Editing a minibinder against a DUF35 protein

The starting design is a 94-residue minibinder that sits against the strands of its target, a DUF35 domain-containing protein from Actinomycetaceae.

Starting design: QKYRIQFNRRRLRRLLRRNRREFRRFRRSFRRFYAKVVKTTDGDIITYDVEFPPYFTPGGGGFFLFLLLVFAALDLDDEDALLLPFVLFLLFPD

Target sequence, which may be one domain of the protein: MATPVWVTGDIIAITYPGAPGGNGAHTPEVRIAVETTAGLLTLIFQGRRTIDCVRVGDRIRARIVPLRRRGVLVAYNPEYIVL

Every structure and every effect on binding described here comes from computation, and none from experiment. Residues belong to the binder unless marked as the target's.

The binder's first strand pairs with the target through backbone hydrogen bonds from K2, R4 and Q6 to target G18, Y16 and I14, respectively. On the first helix, R11 forms salt bridges with target D10 and E35, and R18 with target E35. At the end of the second helix, L90 and L91 lie against the target's strands. The tail follows, with F92 against target T15 and R31, P93 against target T42, V72 and V74, and D94 reaching target R31 and Y76.

1. What does D94Y do at the tip of the tail? Predicted binding is reduced. Aspartate makes a salt bridge with target R31 and a hydrogen bond to target Y76, whereas tyrosine only grazes target R69 and R70. L90 and L91 also lose some packing. A small acidic side chain probably suits the target's arginine better than a bulky neutral ring does.

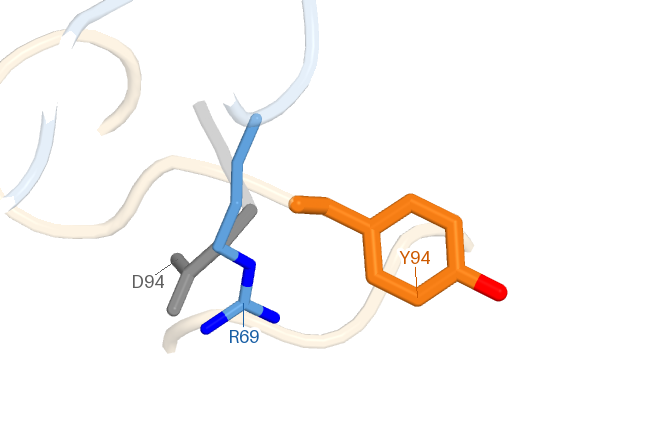
D94Y near target R69, with the old binder laid onto the new pose, the old side chain in gray, the new one in orange and the target residue in blue. Each close-up shows one of several predicted models, with close polar atoms joined by dashes; the discussion ignores those that don't recur across predictions.

2. How does the first strand take R4F/I5T/Q6S/F7Y? The variant reduces predicted binding. Originally, R4 and Q6 pair with the target's backbone and F7 rests on target A13. The edited binder cannot be placed reliably, so there are no new contacts to compare and no single edit to blame.

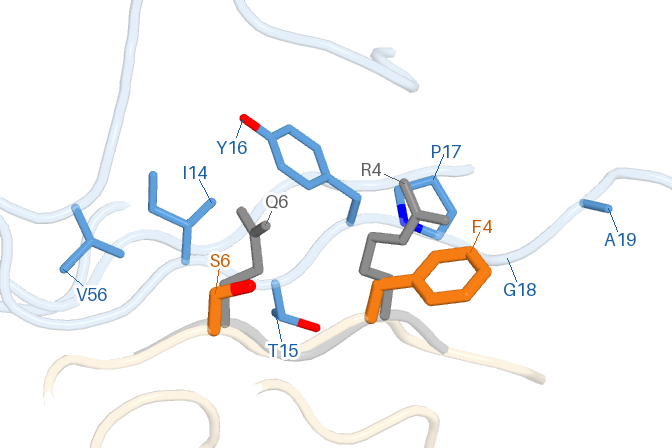
R4F and Q6S beside target I14, T15, Y16 and V56.

3. Does K2R, one positive side chain for another, make a difference? Predicted binding is essentially unchanged. Arginine keeps lysine's packing and backbone pairing with target G18, and adds a backbone hydrogen bond to target N23. Backbone pairing is open to most residues, which may explain the tolerance. The starting design is retained.

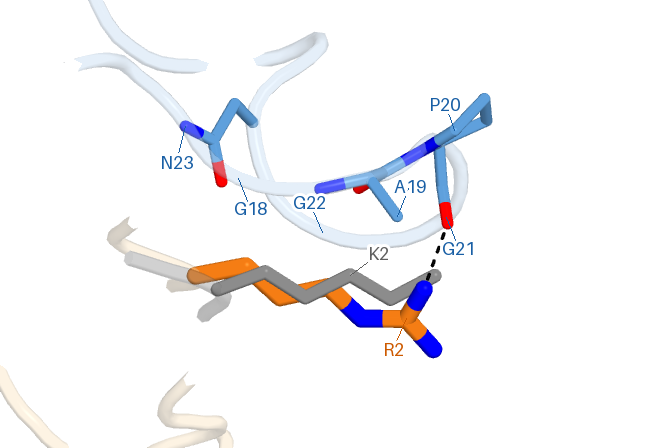
K2R beside the target loop from G18 to N23.

4. What comes of K2Q/R11H/F92D/P93D, spread over strand, helix and tail? Predicted binding is reduced. Q2 still pairs with target G18, but H11 trades arginine's salt bridges for a hydrogen bond to target E35. D92 and D93 form salt bridges with target R70 and R31, respectively, while the original packing of phenylalanine and proline disappears. The new charge pairs may not repay the loss of proline against target V72 and V74, though that edit is not isolated.

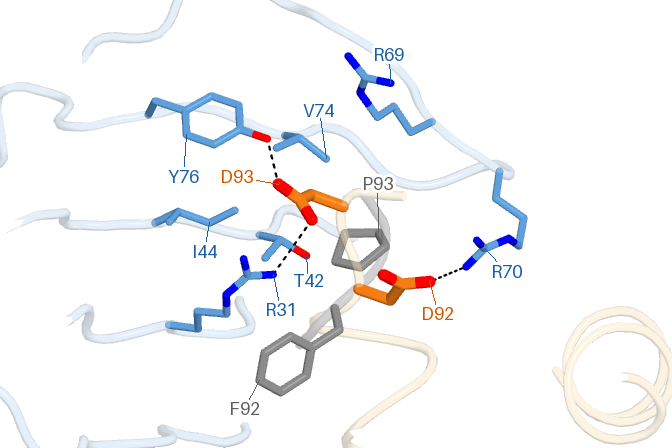
P93D and F92D among target R31, T42, R70, V74 and Y76.

5. What about the pair K2R/S29R? It leaves predicted binding about the same. R2 meets target G18 just as lysine does, and position 29, on the first helix, has no lasting contact with the target as either serine or arginine. The extra charge appears to find no partner.

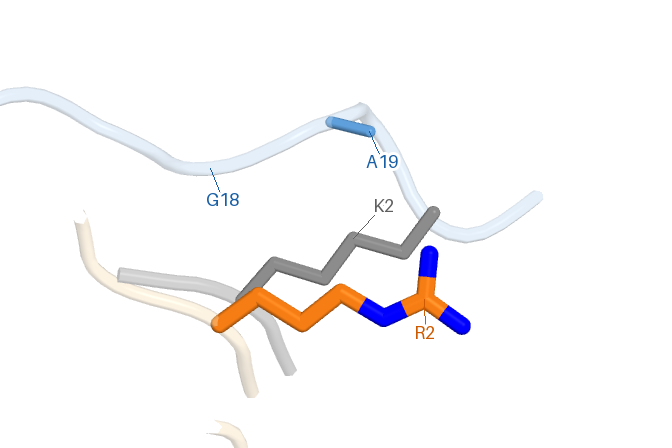
K2R next to target G18 and A19.

6. Does adding a hydroxyl through F89Y matter on the second helix? Predicted binding stays level. Phenylalanine only brushes target R70, while tyrosine hydrogen-bonds to that residue's backbone and leans on target V72. The added contacts bring no clear benefit, perhaps because a hydroxyl must give up water to make its bond.

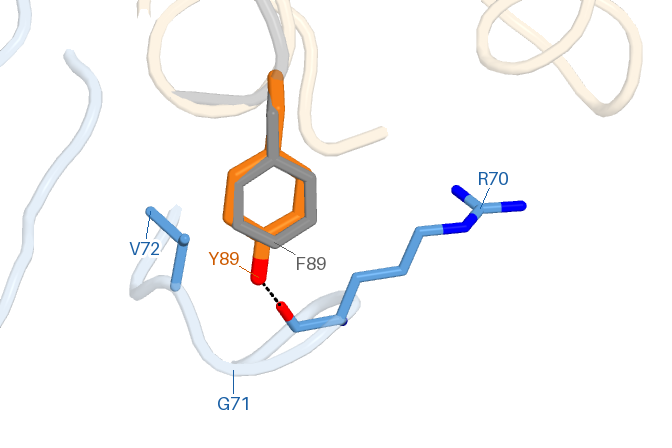
F89Y beside target R70, G71 and V72.

7. How does Q1P/K2R/N19Q/G62N fare? There is no real change in predicted binding. Proline gives up glutamine's hydrogen bond and packing with target H26, and R2 keeps only the backbone pairing with target G18. Positions 19 and 62 hold no steady contact before or after. R4, L12 and L90 lose some packing too, suggesting that these contacts, like those of Q1, are dispensable here.

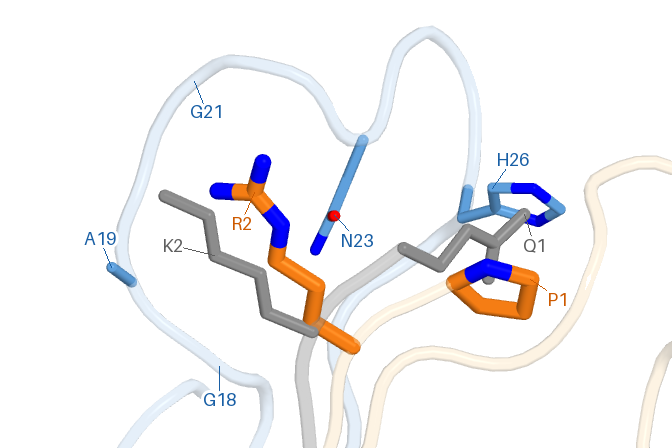
K2R and Q1P near target G18, N23 and H26.

8. What happens with the more hydrophobic set Q1Y/Q6Y/N8V/R11L? Predicted binding is about unchanged. Y1 keeps hold of target H26, Y6 adds packing against target Y16 and V56, and V8 extends the backbone pairing to target I12. Leucine cannot make the salt bridges of R11, although R14 now reaches target E35, and K2 and R4 lose packing. Gains and losses may cancel.

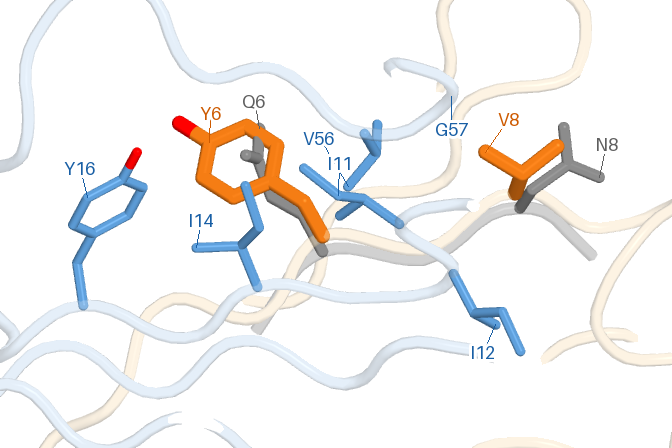
Q6Y and N8V with target I12, I14, Y16 and V56.

9. What is the effect of removing a charge with K2L? Predicted binding holds steady. Leucine preserves both the backbone hydrogen bond and the packing with target G18, while Q1 stops packing against target H26. This single edit suggests that position 2 does not need a positive charge.

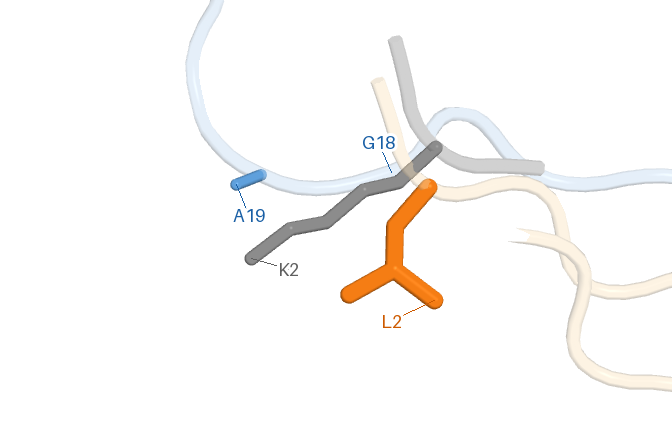
K2L next to target G18 and A19.

10. How do the small polar side chains of K2S/R11T compare? They leave predicted binding much as it is. S2 maintains the contacts with target G18. T11 still touches target I12, now joined there by L15, but the salt bridges from position 11 to target D10 and E35 are gone. Those bridges seem less important than they look.

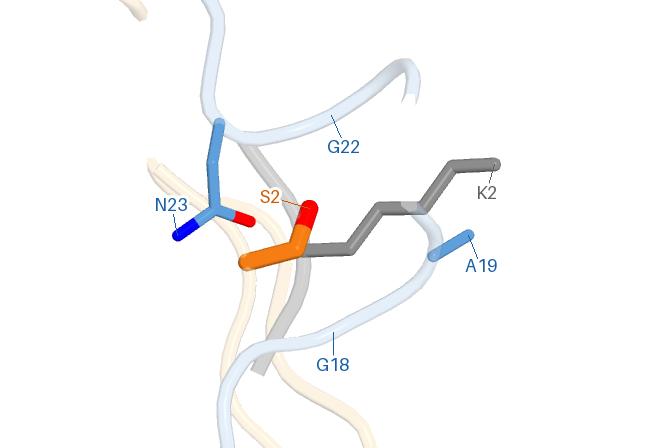
K2S near target G18, A19, G22 and N23.

11. What follows from editing both ends with K2T/Y3E/I5Y/D94I? Predicted binding is greatly reduced. No dependable pose emerges, so the new contacts are unknown. Isoleucine cannot reproduce the polar bonds of D94 with target R31 and Y76, which is one plausible cost. Y3 and I5 only skim the target in the starting design, but replacing them could disturb the binder's own fold.

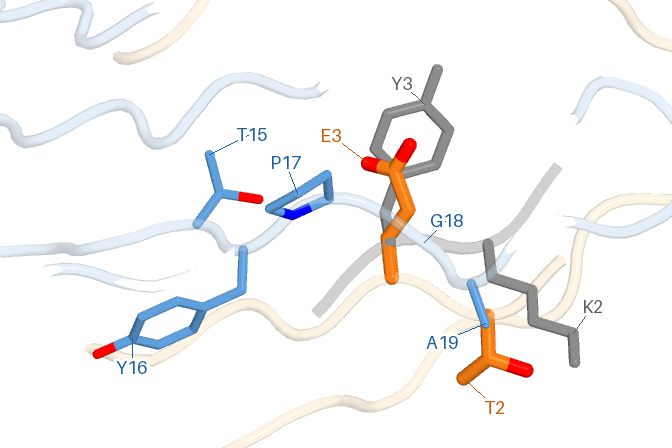
K2T and Y3E beside the target stretch from T15 to A19.

12. Does L69A, on the fourth strand, have any effect? Predicted binding is improved, and this variant becomes the best design so far. Neither leucine nor alanine makes steady contact with the target. Elsewhere, K2 gains packing against target G22 and a backbone hydrogen bond to target N23, while L12 leaves target I12. The smaller side chain may let the binder settle differently, but the contacts do not establish a cause.

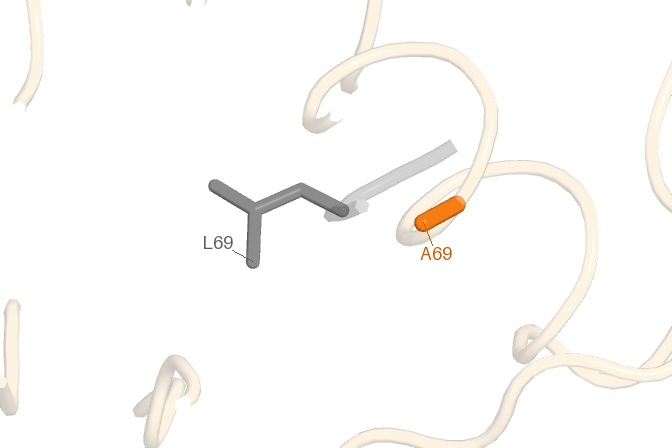
L69A, with the old binder laid onto the new pose and no target residue close enough to draw.

13. With L69A in place, what does Q1P/Q6E do? It improves predicted binding, and both edits are carried forward. Proline lets go of target H26 and lies lightly by target G22 and N23, while E6 keeps the backbone pairing with target I14. No new bond accounts for the gain. Q1P also appears in the neutral variant 7, but neither edit is tried alone, so the credit stays with the pair.

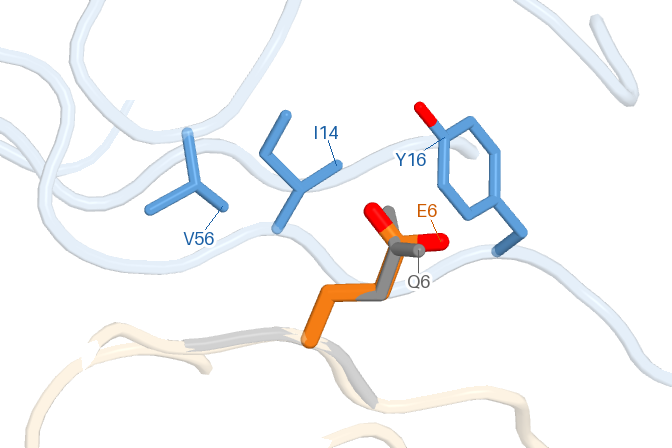
Q6E beside target I14, Y16 and V56.

14. How does the loop edit T57N turn out? Predicted binding is sharply reduced. Position 57 has no steady contact with the target in either form, and L12 and L90 actually gain packing against target I12 and L40, respectively. The contacts do not explain this result.

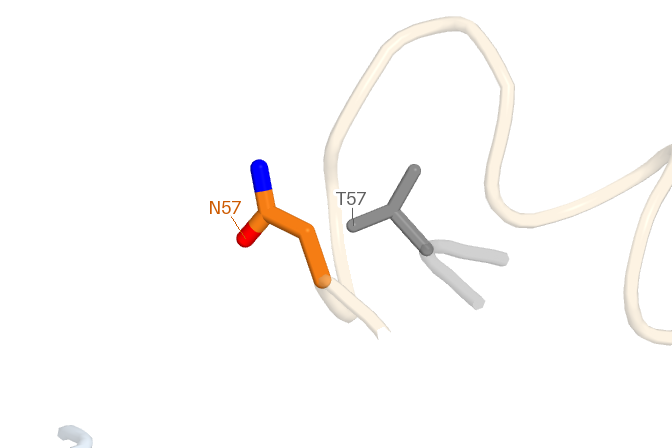
T57N, with no target residue near enough to show.

15. Where does R4Y/E6A/L90V/D94Q lead? It leads to a large reduction in predicted binding. Y4 and A6 preserve the strand pairing, although packing at position 4 moves from target Y16 to target G18. V90 keeps the backbone hydrogen bond to target T42 and touches target L40. Q94 loses aspartate's bonds to target R31 and Y76. That echoes variant 1 and makes the missing acid a likely contributor, without clearing the other edits.

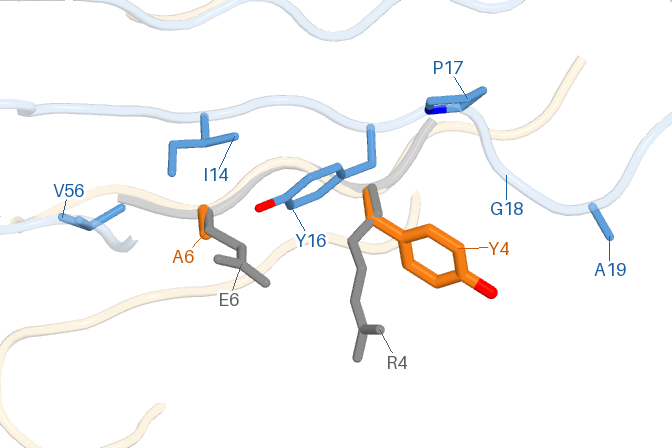
R4Y and E6A along target I14, Y16, G18 and V56.

16. What does E6F/L15Y/F92D/P93D bring? Predicted binding is reduced. The new rings add packing, F6 against target Y16 and V56, and Y15 against target I12 and E35. However, the binder shifts on the target, and both new aspartates are left with only glancing contact near target R70. Losing the close fit of the tail probably outweighs what the rings gain.

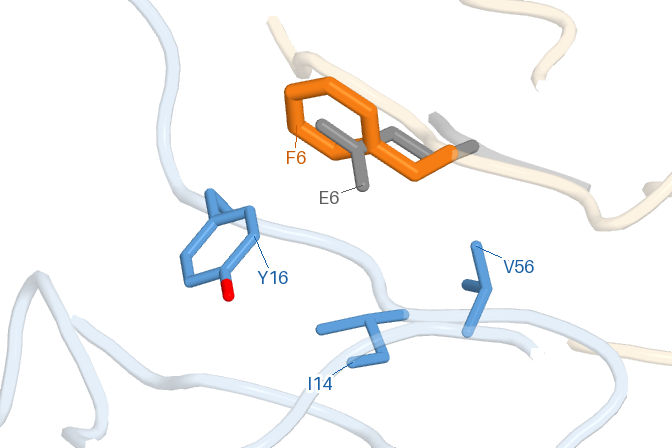
E6F beside target I14, Y16 and V56.

17. How does I5M/R11H/L15V/F92D compare with the best design so far? Predicted binding is effectively unchanged. M5 settles against target T15, H11 replaces salt bridges with a hydrogen bond to target E35, and packing at position 15 moves from target L40 to target I12. D92 swaps phenylalanine's packing for a salt bridge with target R31. F92D is thus tolerated here with P93 intact, which points toward P93D as a cost in variants 4 and 16, although the accompanying edits differ.

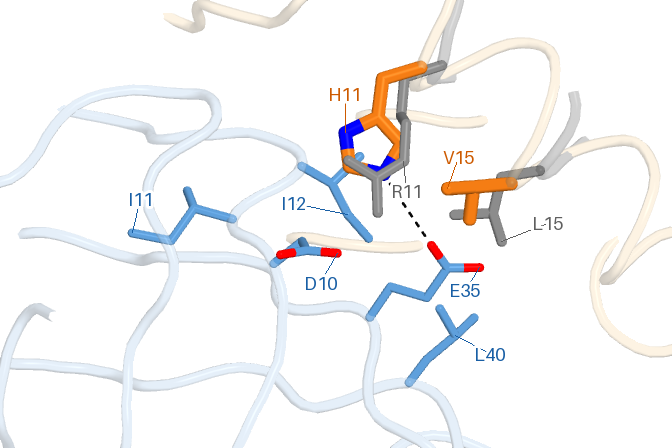
R11H and L15V facing target D10, I12, E35 and L40.

18. What is the result of K2R/Y34R/L67I/D78E? Predicted binding is improved, and the whole set passes into the best design so far. R2 repeats lysine's contacts with target G18, G22 and N23, and the other edited positions have no steady partner on the target. Meanwhile, F89 gains packing against target V72, and L90 against target L40. Since K2R alone is neutral in variant 3, an indirect effect of the other edits is plausible, but none can be singled out.

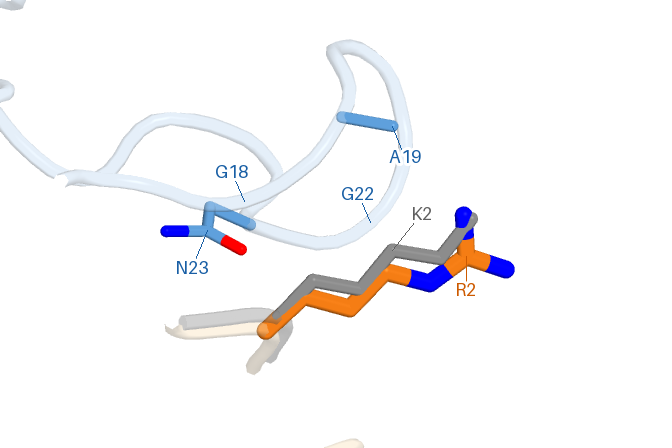
K2R with target G18, A19, G22 and N23.

19. What do the loop edits T57N/L65E do to this design? Predicted binding remains about the same, and neither edit is kept. Neither position makes steady contact with the target before or after, and R2 loses its packing against target G22. The heavy penalty of T57N in variant 14 does not recur. L65E or the edits from variant 18 may offset it, but the contacts do not show how.

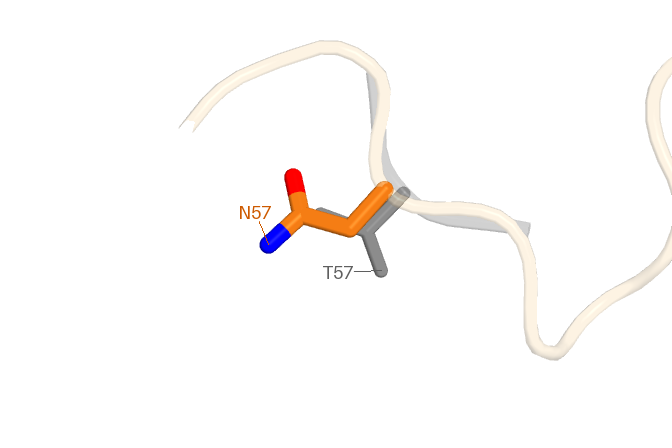
T57N, with no target residue within drawing range.

The best design overall is variant 18, which carries Q1P/K2R/Q6E/Y34R/L67I/L69A/D78E. Its predicted binding is greatly improved over the start, and its interface is modelled with confidence.

Final design: PRYRIEFNRRRLRRLLRRNRREFRRFRRSFRRFRAKVVKTTDGDIITYDVEFPPYFTPGGGGFFLFILAVFAALDLDEEDALLLPFVLFLLFPD

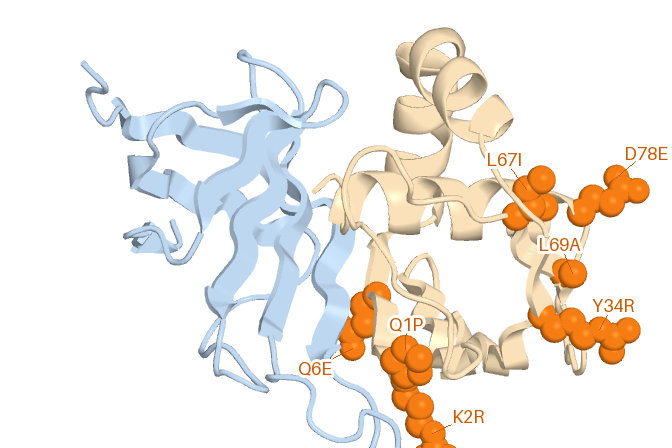
The whole final complex, with the target in pale blue, the binder in pale orange and the side chains that differ from the start as orange spheres.

The predictions favor a binder that pairs a strand with this target and lays a helix end and tail across its strands. Positions 2, 4 and 6 supply the backbone bonds to target G18, Y16 and I14. Position 2 accepts charged, polar or hydrophobic side chains, and position 6 keeps its pairing with a range of residues, glutamate being the one retained. Arginine is the safer choice at position 4, since both variants replacing it reduce predicted binding, though each carries other edits.

On the first helix, R11 and R18 complement the acidic patch at target D10 and E35, and L15 covers target I12 and L40. Position 11 can do without its charge in several combinations, all of which preserve its packing against target I12. Further along the chain, the favored design has hydrophobic L90 against target L40, and L91, which is never edited, nestled among target A13, I14, T15, R31, I32 and A33.

The clearest preference is for aspartate at position 94, facing target R31 and Y76, followed less certainly by proline at 93 against target V72 and V74. Position 92 can meet target R31 with either a ring or an acid. The predictions argue against removing the acid at 94, making both 92 and 93 acidic, or assuming that extra contacts mean tighter binding. Away from the interface, they favor alanine over leucine at 69 and suggest caution with asparagine at 57, whose effect depends on the rest of the binder.